The target was a bacterial four helix bundle protein.

Target sequence: MKFEDLEVWKTSVELSILVYKQTKTLTDYGFKDQITRSALSIPSNIAEGFDRESNKETLYFLSVAKASCAELRTQIIIGEKVPFLNNEFSEYAKNETLKITTMLKALIRSRRSFN

Starting nanobody binder, numbered sequentially along its chain: EVQLVESGGGVVQPGGSLRLSCAASGFSLEFHTLYWYRQAAGIERELIASIKPVGRAYYADSVKGRFTISRDNSENTMYLQMNSLRAEDTGLYYCVKLKKPYTDISEIETFGHWGQGTLVTVSS

Predicted complex (target, then binder):
């Protein structure tokens, strides 16, 4: 099973693409830089963790992905209110961060039961 | 005001093709998963395809390889290209979106925005 087959990886890639598109014309370069890094970090760390041979390393990278997702969710909430982000996108993206967090929690829980 | 309007249905011979359109208004389809359902006379609605915001598609086994779902965000329109049509594909075709971005799909009958449908008849 490749990491590309994981629903959580697919979902986080798609959200990253939308974050890049929705911030493409933003001139607040500090916010733009941080939110795109947070978004990209999610699927990158899922992929890195899934390729590890050690379960301990896998859990570490999945934990980092989950933390990046929380960071992204915070940035979306801020971006909506400033505003930097479209409201309809922001509602969609907040819901996607909840789905990703839920999937990461389940995956981490499942991997902890590995001997 | 959310509105979905299907078009492109018609009568076609077995093996033929049709392209259905779903014009959306009152919302941007860019940030919604969109669905095609069909209903043959006297039987329950069947989910046949869906498309996520960045274009990842899902197909029921009954149509996989023959139907292609797509979207054009600049025209706020979703499409269903139907090839190699069979008599069993006859029915009323609906496009649907969930009223909230994170509504469970099992609730689509109650909490979906449904179009009025476009009729596809496959007959010789």
């Amino acid at each position: 099973m490749k990491f590309e087959d994981l629903e959580v990886w697919k979902t986080s890639v798609e959200l990253s693409i939308l974050v890049y598109k929705q911030t493409k014309t933003l001139t607040d370069y500090g916010f733009k830089d941080q939110i795109t890094r947070s978004a990209l970090s999610i699927p990158s760390n899922i992929a890195e963790g899934f390729d590890r041979e050690s379960n301990k390393e896998t859990l570490y990278f999945l934990s980092v992905a989950k933390a990046s997702c929380a960071e992204l969710r915070t940035q979306i909430i801020i971006g909506e209110k400033v505003p930097f982000l479209n409201n309809e996108f922001s509602e969609y993206a907040k819901n996607e961060t909840l789905k990703i967090t839920t999937m990461l929690k389940a995956l981490i829980r499942s991997r902890r039961s590995f001997n | 005001e959310v509105q979905l309007v299907e078009s492109g249905g018609g009568v076609v011979q077995p093996g033929g093709s049709l392209r259905l359109s779903c014009a959306a208004s009152g919302f941007s389809l860019e940030f919604h998963t969109l669905y095609w359902y069909r209903q043959a006379a006297g039987i329950e609605r069947e989910l046949i395809a869906s498309i996520k915001p960045v274009g990842r598609a899902y197909y029921a086994d009954s149509v996989k390889g023959r139907f292609t779902i797509s979207r054009d965000n600049s025209e706020n329109t979703m499409y269903l290209q139907m090839n190699s049509l069979r008599a069993e594909d006859t029915g009323l075709y609906y496009c649907v979106k969930l009223k909230k971005p994170y509504t469970d799909i099992s609730e689509i009958e109650t909490f979906g925005h449904w179009g009025q449908g476009t009729l596809v008849t496959v007959s010789s």

Every structure and binding effect described here was predicted by computation, and none was measured.

## Trial 1: Position 31

Let's begin in the binder's CDR1 loop with Phe31→Ala. The phenylalanine rested against the target's Gln22, Glu88 and Phe89. Incorporating this mutation was predicted to reduce affinity sharply, so the starting design remained our baseline, the best binder so far.

No reliable bound arrangement emerged. Alanine has only a methyl group where the ring had been, and it probably left that patch uncovered.

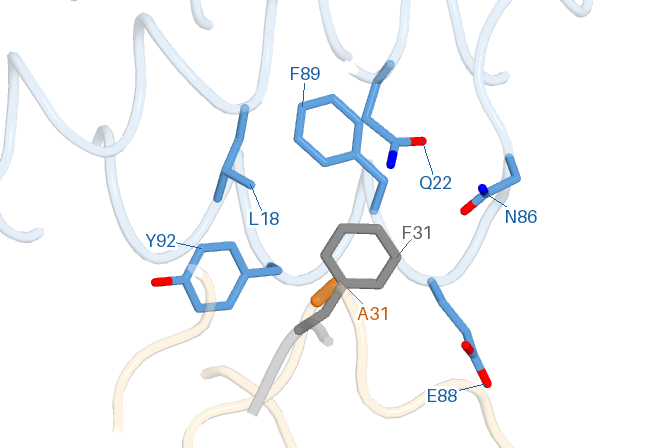
Phe31→Ala, with the old side chain gray, the new one orange, and target residues including Gln22, Glu88 and Phe89 blue. Dashes in these pictures mark polar contacts in a single prediction; the text follows the consensus of the predictions, so the two can differ.

## Trial 2: Positions 54 and 102

Next came Val54→Arg + Tyr102→Gln. Val54, in CDR2, sat against the target's Glu14, Ile17 and Leu18, while Tyr102, in CDR3, lay on its Asn95. With both applied, predicted binding was greatly reduced, and the pair was dropped.

The variant could not be placed with confidence, and this trial alone could not tell us which mutation was responsible.

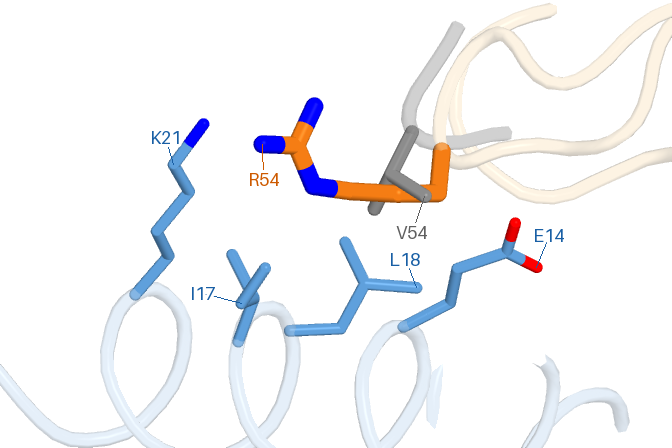
Val54→Arg beside the target's Glu14, Ile17, Leu18 and Lys21.

## Trial 3: Position 54

Here Val54→Arg came alone, again replacing the valine that touched the target's Glu14, Ile17 and Leu18. Swapped into the baseline, it severely impaired modelled binding and was not kept.

Again there was no dependable pose, so arginine was enough to do the damage. Its long, charged side chain presumably suited the nonpolar Ile17 and Leu18 poorly, even with a glutamate nearby.

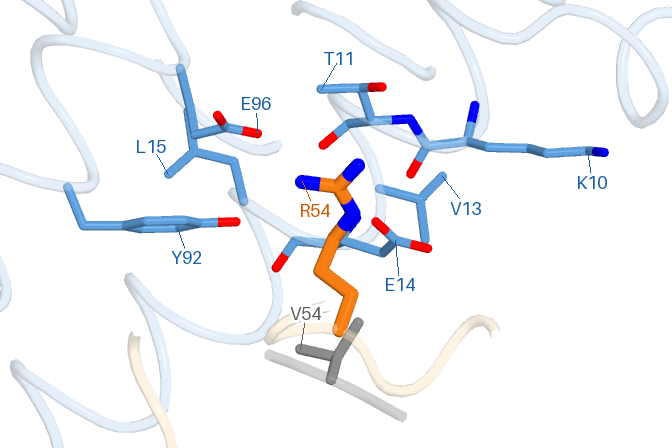
Val54→Arg laid onto the earlier design's pose, near the target's Lys10, Thr11, Glu14 and Tyr92.

## Trial 4: Positions 54 and 102

Val54→Phe + Tyr102→Trp enlarged two side chains, the first facing the target's Glu14, Ile17 and Leu18, the second its Asn95. The prediction left affinity lower, and the baseline stood.

The complex was too uncertain to read contacts from. Phenylalanine may have been too bulky for the valine's place, but the tryptophan could also have contributed.

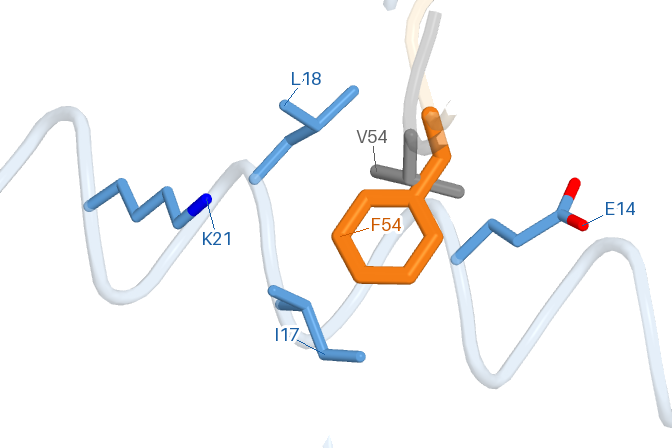
Val54→Phe with the target's Glu14, Ile17, Leu18 and Lys21.

## Trial 5: Positions 52 and 102

Now consider Lys52→Arg + Tyr102→His. Lys52, in CDR2, formed a salt bridge with the target's Glu7, and Tyr102 leaned on the target's Asn95. This variant was expected to bind far more tightly, and it became the baseline.

Arg52 lay against the target's Glu14 and formed salt bridges with both Glu14 and Glu96, while His102 made no lasting contact. Arginine's broad charged head can reach two carboxylates at once, which was a plausible source of the gain, though neither mutation was tested alone.

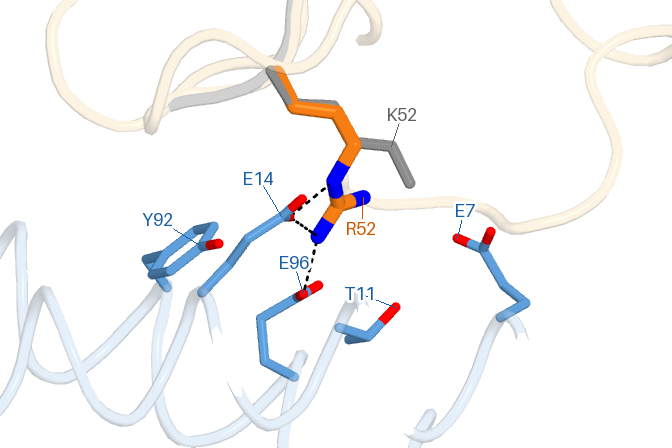
Lys52→Arg among the target's Glu7, Glu14, Tyr92 and Glu96.

## Trial 6: Position 52

Arg52→Ser put a small polar residue in place of the arginine bridging the target's Glu14 and Glu96. The binder bearing it was computed to engage the target far less tightly than the baseline, so arginine stayed.

No convincing pose was found. Serine, short and neutral, could presumably replace neither the arginine's reach nor its charge.

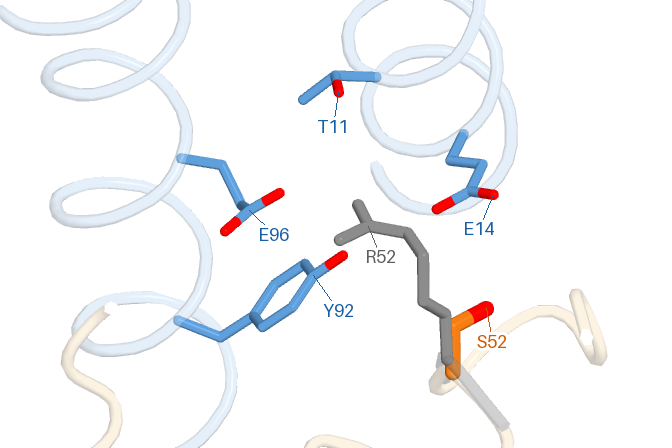
Arg52→Ser near the target's Thr11, Glu14, Tyr92 and Glu96.

## Trial 7: Position 111

Phe111→His changed a CDR3 residue that had no consistent contact with the target. Incorporating it was predicted to leave affinity about the same, and the baseline kept phenylalanine.

Histidine made no regular contact either, so this position probably lay outside the binding surface.

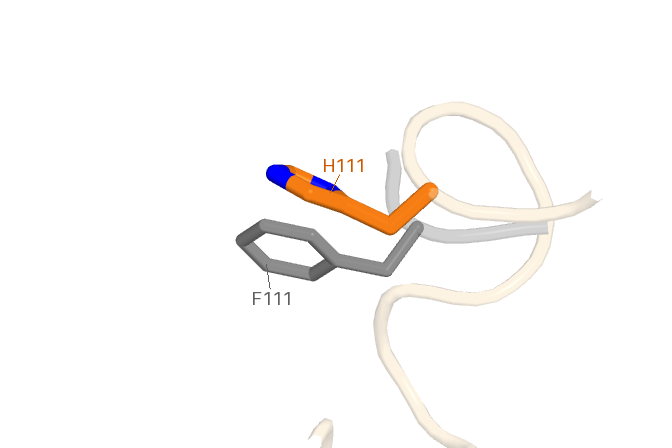
Phe111→His, with no target residue close enough to be drawn.

## Trial 8: Position 56

Back in CDR2, we come to Arg56→His. The arginine formed salt bridges with the target's Glu7 and Glu14, and pressed against Glu14 and the like-charged Lys10. With the mutation applied, modelled binding was much reduced, and Arg56 was retained.

Histidine managed only a hydrogen bond to Glu14. Elsewhere, the binder's Arg52 lost its bridge to target Glu96 and its Val54 came off target Leu18, although its Ser28 gained a backbone hydrogen bond to target Glu88. The shorter, mostly neutral side chain apparently gave up the charge pairing and unsettled its neighbours too.

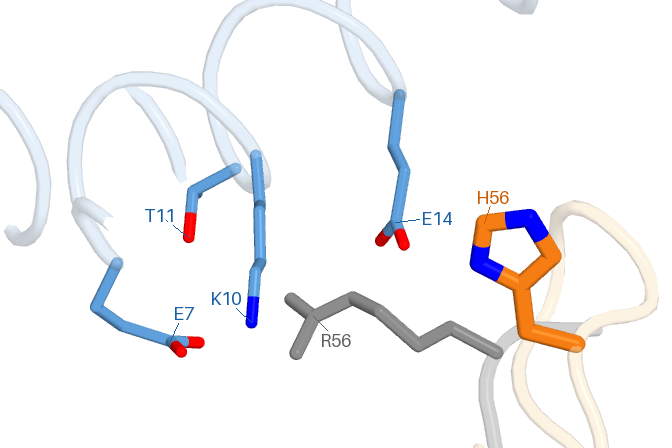
Arg56→His facing the target's Glu7, Lys10, Thr11 and Glu14.

## Trial 9: Position 102

His102→Phe replaced a CDR3 histidine that had no steady hold on the target. Swapped into the baseline, it left predicted binding essentially unaltered and was not carried forward.

Yet the phenylalanine did settle against the target's Asn95, Leu98 and Lys99. The contacts don't explain this result, and they remind us that touching more of a target need not improve a design.

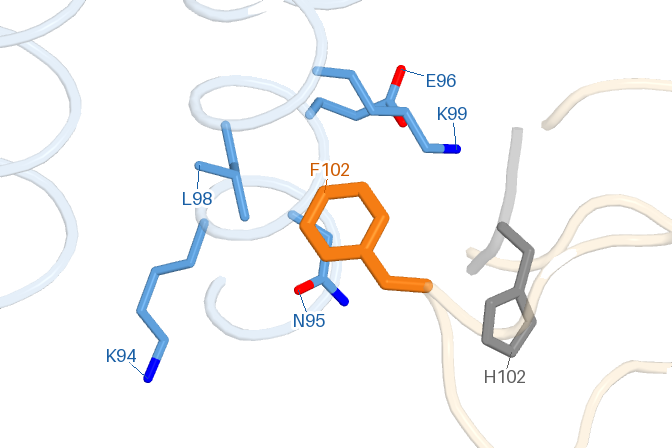
His102→Phe alongside the target's Asn95, Leu98 and Lys99.

## Trial 10: Positions 52 and 56

Arg52→Gln + Arg56→His changed both CDR2 arginines, the first paired with the target's Glu14 and Glu96, the second with its Glu7 and Glu14. Together they left computed affinity far lower, and the baseline held.

The binder had no trustworthy placement. Since Arg56→His had been costly alone, we can't assign the glutamine's share, but removing positive charge opposite these glutamates was the likely problem.

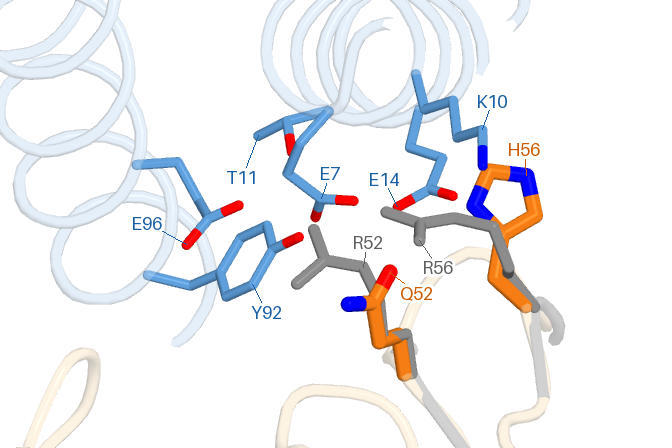
Arg52→Gln + Arg56→His laid onto the earlier design's pose, with the target's Glu7, Glu14 and Glu96.

## Trial 11: Position 54

Val54→Leu lengthened the side chain that met the target's Glu14, Ile17 and Leu18. The variant was predicted to bind more tightly than the baseline, and it took over that role.

Leucine touched the same residues, while the binder's Arg52 now sat near the like-charged Lys99 of the target. A little more nonpolar reach probably filled the site better, without the charge of arginine or the rigid bulk of phenylalanine.

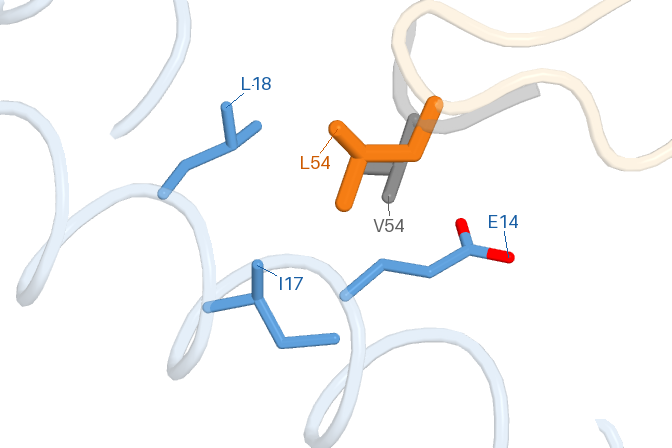
Val54→Leu against the target's Glu14, Ile17 and Leu18.

## Trial 12: Positions 28 and 31

Ser28→His + Phe31→Arg takes us back to CDR1. Ser28 only grazed the target's Glu88, whereas Phe31 covered its Gln22, Glu88, Phe89 and, in this baseline, Tyr92. The binder bearing both was expected to engage the target much less tightly, and was set aside.

His28 hydrogen-bonded to Glu88, and Arg31 formed a salt bridge with it. The binder's His32 also gained contact with Glu88, as did its Arg52 with target Glu14. But position 31 no longer reached Gln22, Phe89 or Tyr92. The added polar bonds seemingly could not repay the lost aromatic packing, though the two mutations were not separated.

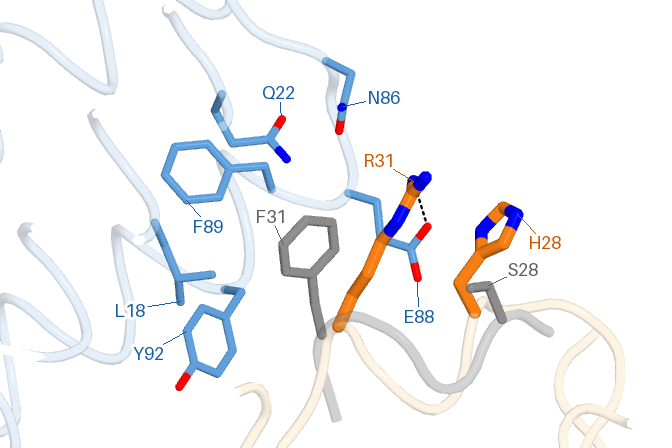
Ser28→His + Phe31→Arg near the target's Gln22, Glu88, Phe89 and Tyr92.

## Trial 13: Positions 31 and 101

Phe31→Ile + Pro101→His replaced that same ring, along with a CDR3 proline resting on the target's Asn95. Incorporating the pair was predicted to reduce affinity, so neither was kept.

Ile31 held on to the target's Glu88 and Phe89 but lost Gln22 and Tyr92, and His101 touched its Glu91 and Asn95. The binder's His32 gained a hydrogen bond to Glu88, and its Arg52 packed against target Glu14. Isoleucine may have covered too little of the ring's patch, although His101 could have shared the blame.

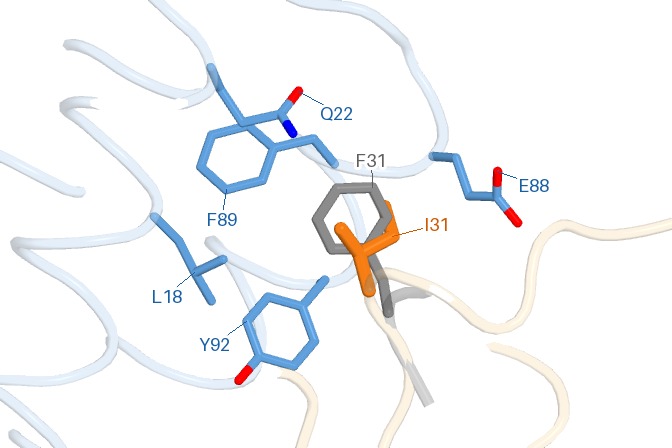
Phe31→Ile with the target's Gln22, Glu88, Phe89 and Tyr92.

## Trial 14: Positions 31 and 56

Phe31→Trp + Arg56→Ala enlarged the ring lying by the target's Phe89 and Tyr92, and trimmed the arginine paired with its Glu7 and Glu14. With both applied, computed binding fell steeply, and the baseline was unchanged.

No pose was firm enough to interpret. Losing the Arg56 salt bridges could plausibly account for the fall, so we learned little about tryptophan itself.

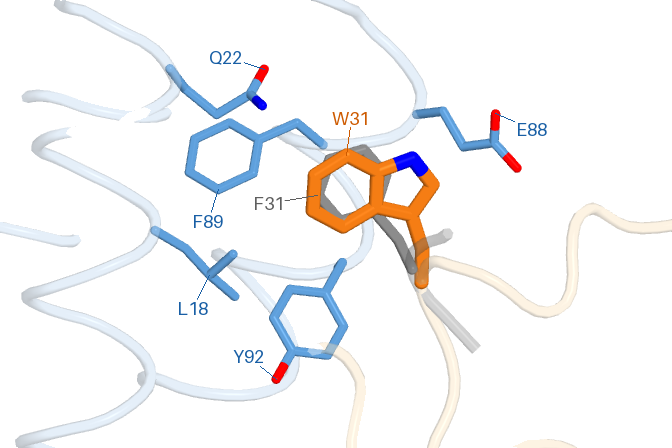
Phe31→Trp beside the target's Leu18, Gln22, Phe89 and Tyr92.

## Trial 15: Position 101

Pro101→Gly removed the CDR3 proline ring that lay against the target's Asn95. Swapped into the baseline, this mutation boosted predicted binding and was carried forward.

Glycine itself only brushed the target's Glu91, but notice its neighbours. The binder's Lys100 now rested on Glu91, and its Thr103 on the target's Asn95 and Lys99. Proline restricts a backbone and glycine frees it, so the loop may have been able to settle more closely along the helix.

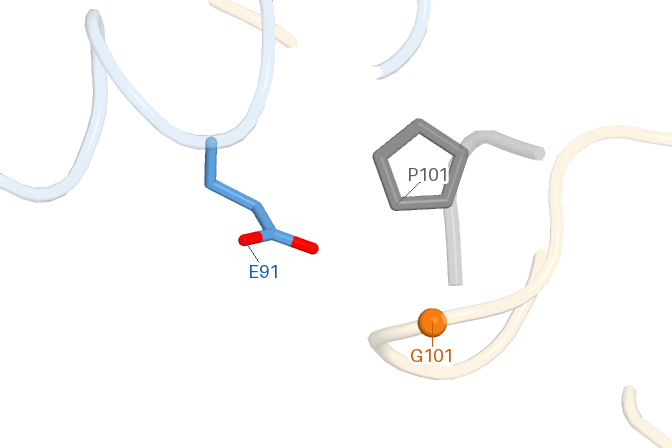
Pro101→Gly near the target's Glu91, with the old binder laid onto the new pose.

## Trial 16: Position 110

Thr110→Arg added a positive charge at a CDR3 position with no persistent target contact. It left modelled affinity roughly where it was, and threonine stayed.

The arginine found no stable partner either. Although the target offered many glutamates, extra charge seemed to do little without one to pair with.

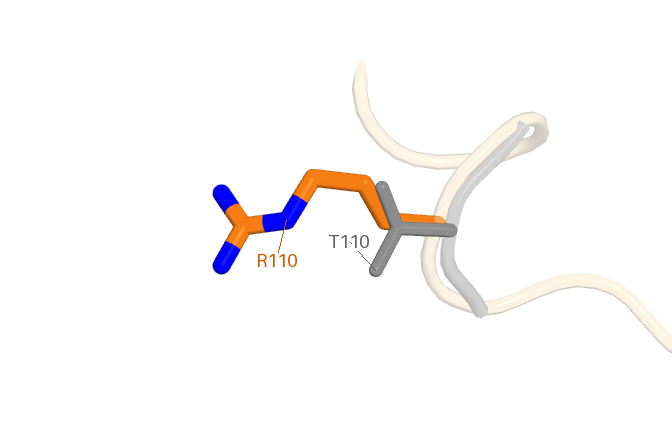
Thr110→Arg, with no target residue near enough to appear.

## Trial 17: Position 103

Thr103→Leu changed the CDR3 residue now lying on the target's Asn95 and Lys99. The variant was expected to bind about as well as the baseline, which remained in place.

Leucine touched the same partners, suggesting that this contact needed neither threonine's hydroxyl nor a larger nonpolar group.

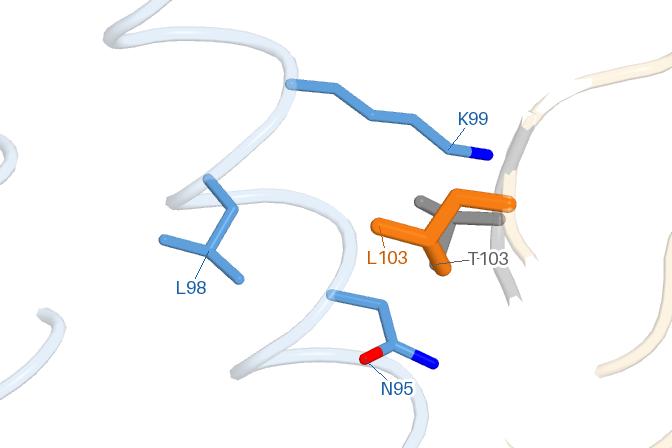
Thr103→Leu next to the target's Asn95, Leu98 and Lys99.

## Trial 18: Position 100

Lys100→Ser shortened the CDR3 side chain that leaned on the target's Glu91. The binder bearing it was predicted to engage the target about as tightly as the baseline, so lysine was retained.

Serine made a hydrogen bond to Glu91, perhaps trading one modest interaction for another.

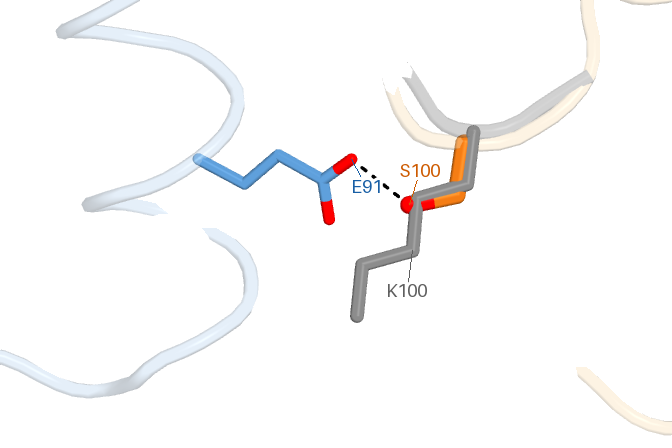
Lys100→Ser beside the target's Glu91.

## What the predictions favored

The best design overall came from trial 15. It carried Lys52→Arg + Val54→Leu + Pro101→Gly + Tyr102→His, had a confidently modelled interface, and was predicted to bind far better than the start.

Final sequence: EVQLVESGGGVVQPGGSLRLSCAASGFSLEFHTLYWYRQAAGIERELIASIRPLGRAYYADSVKGRFTISRDNSENTMYLQMNSLRAEDTGLYYCVKLKKGHTDISEIETFGHWGQGTLVTVSS

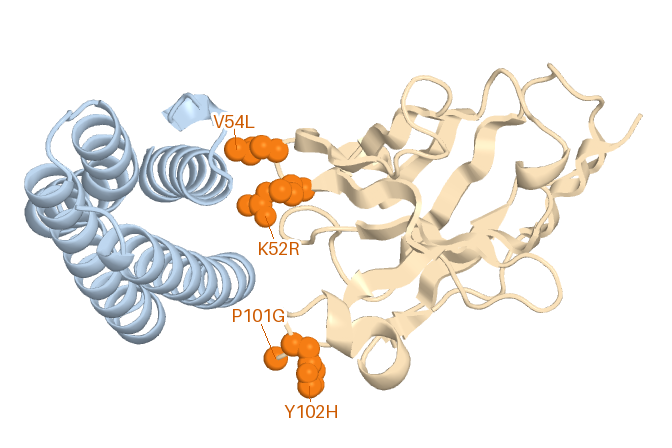
The whole final complex, with the target pale blue, the binder pale orange, and side chains that differ from the start as orange spheres.

So what did this target want from a binder? The predictions favored arginines at binder positions 52 and 56, reaching the target's acidic Glu7, Glu14 and Glu96. Between them, Pro53 rested on target Tyr92, and position 54 did best with leucine, a medium-sized aliphatic side chain, against target Ile17 and Leu18. At position 31, they favored phenylalanine spread across the target's Gln22, Glu88, Phe89 and Tyr92. In CDR3 they favored glycine at 101, with its neighbours at 100 and 103 touching the target and tolerating the replacements tried.

The predictions argued against short or neutral residues at 52 and 56, arginine at 54, and stripping the ring from 31. Extra contacts at 102, and changes away from the interface at 110 and 111, brought no clear predicted gain.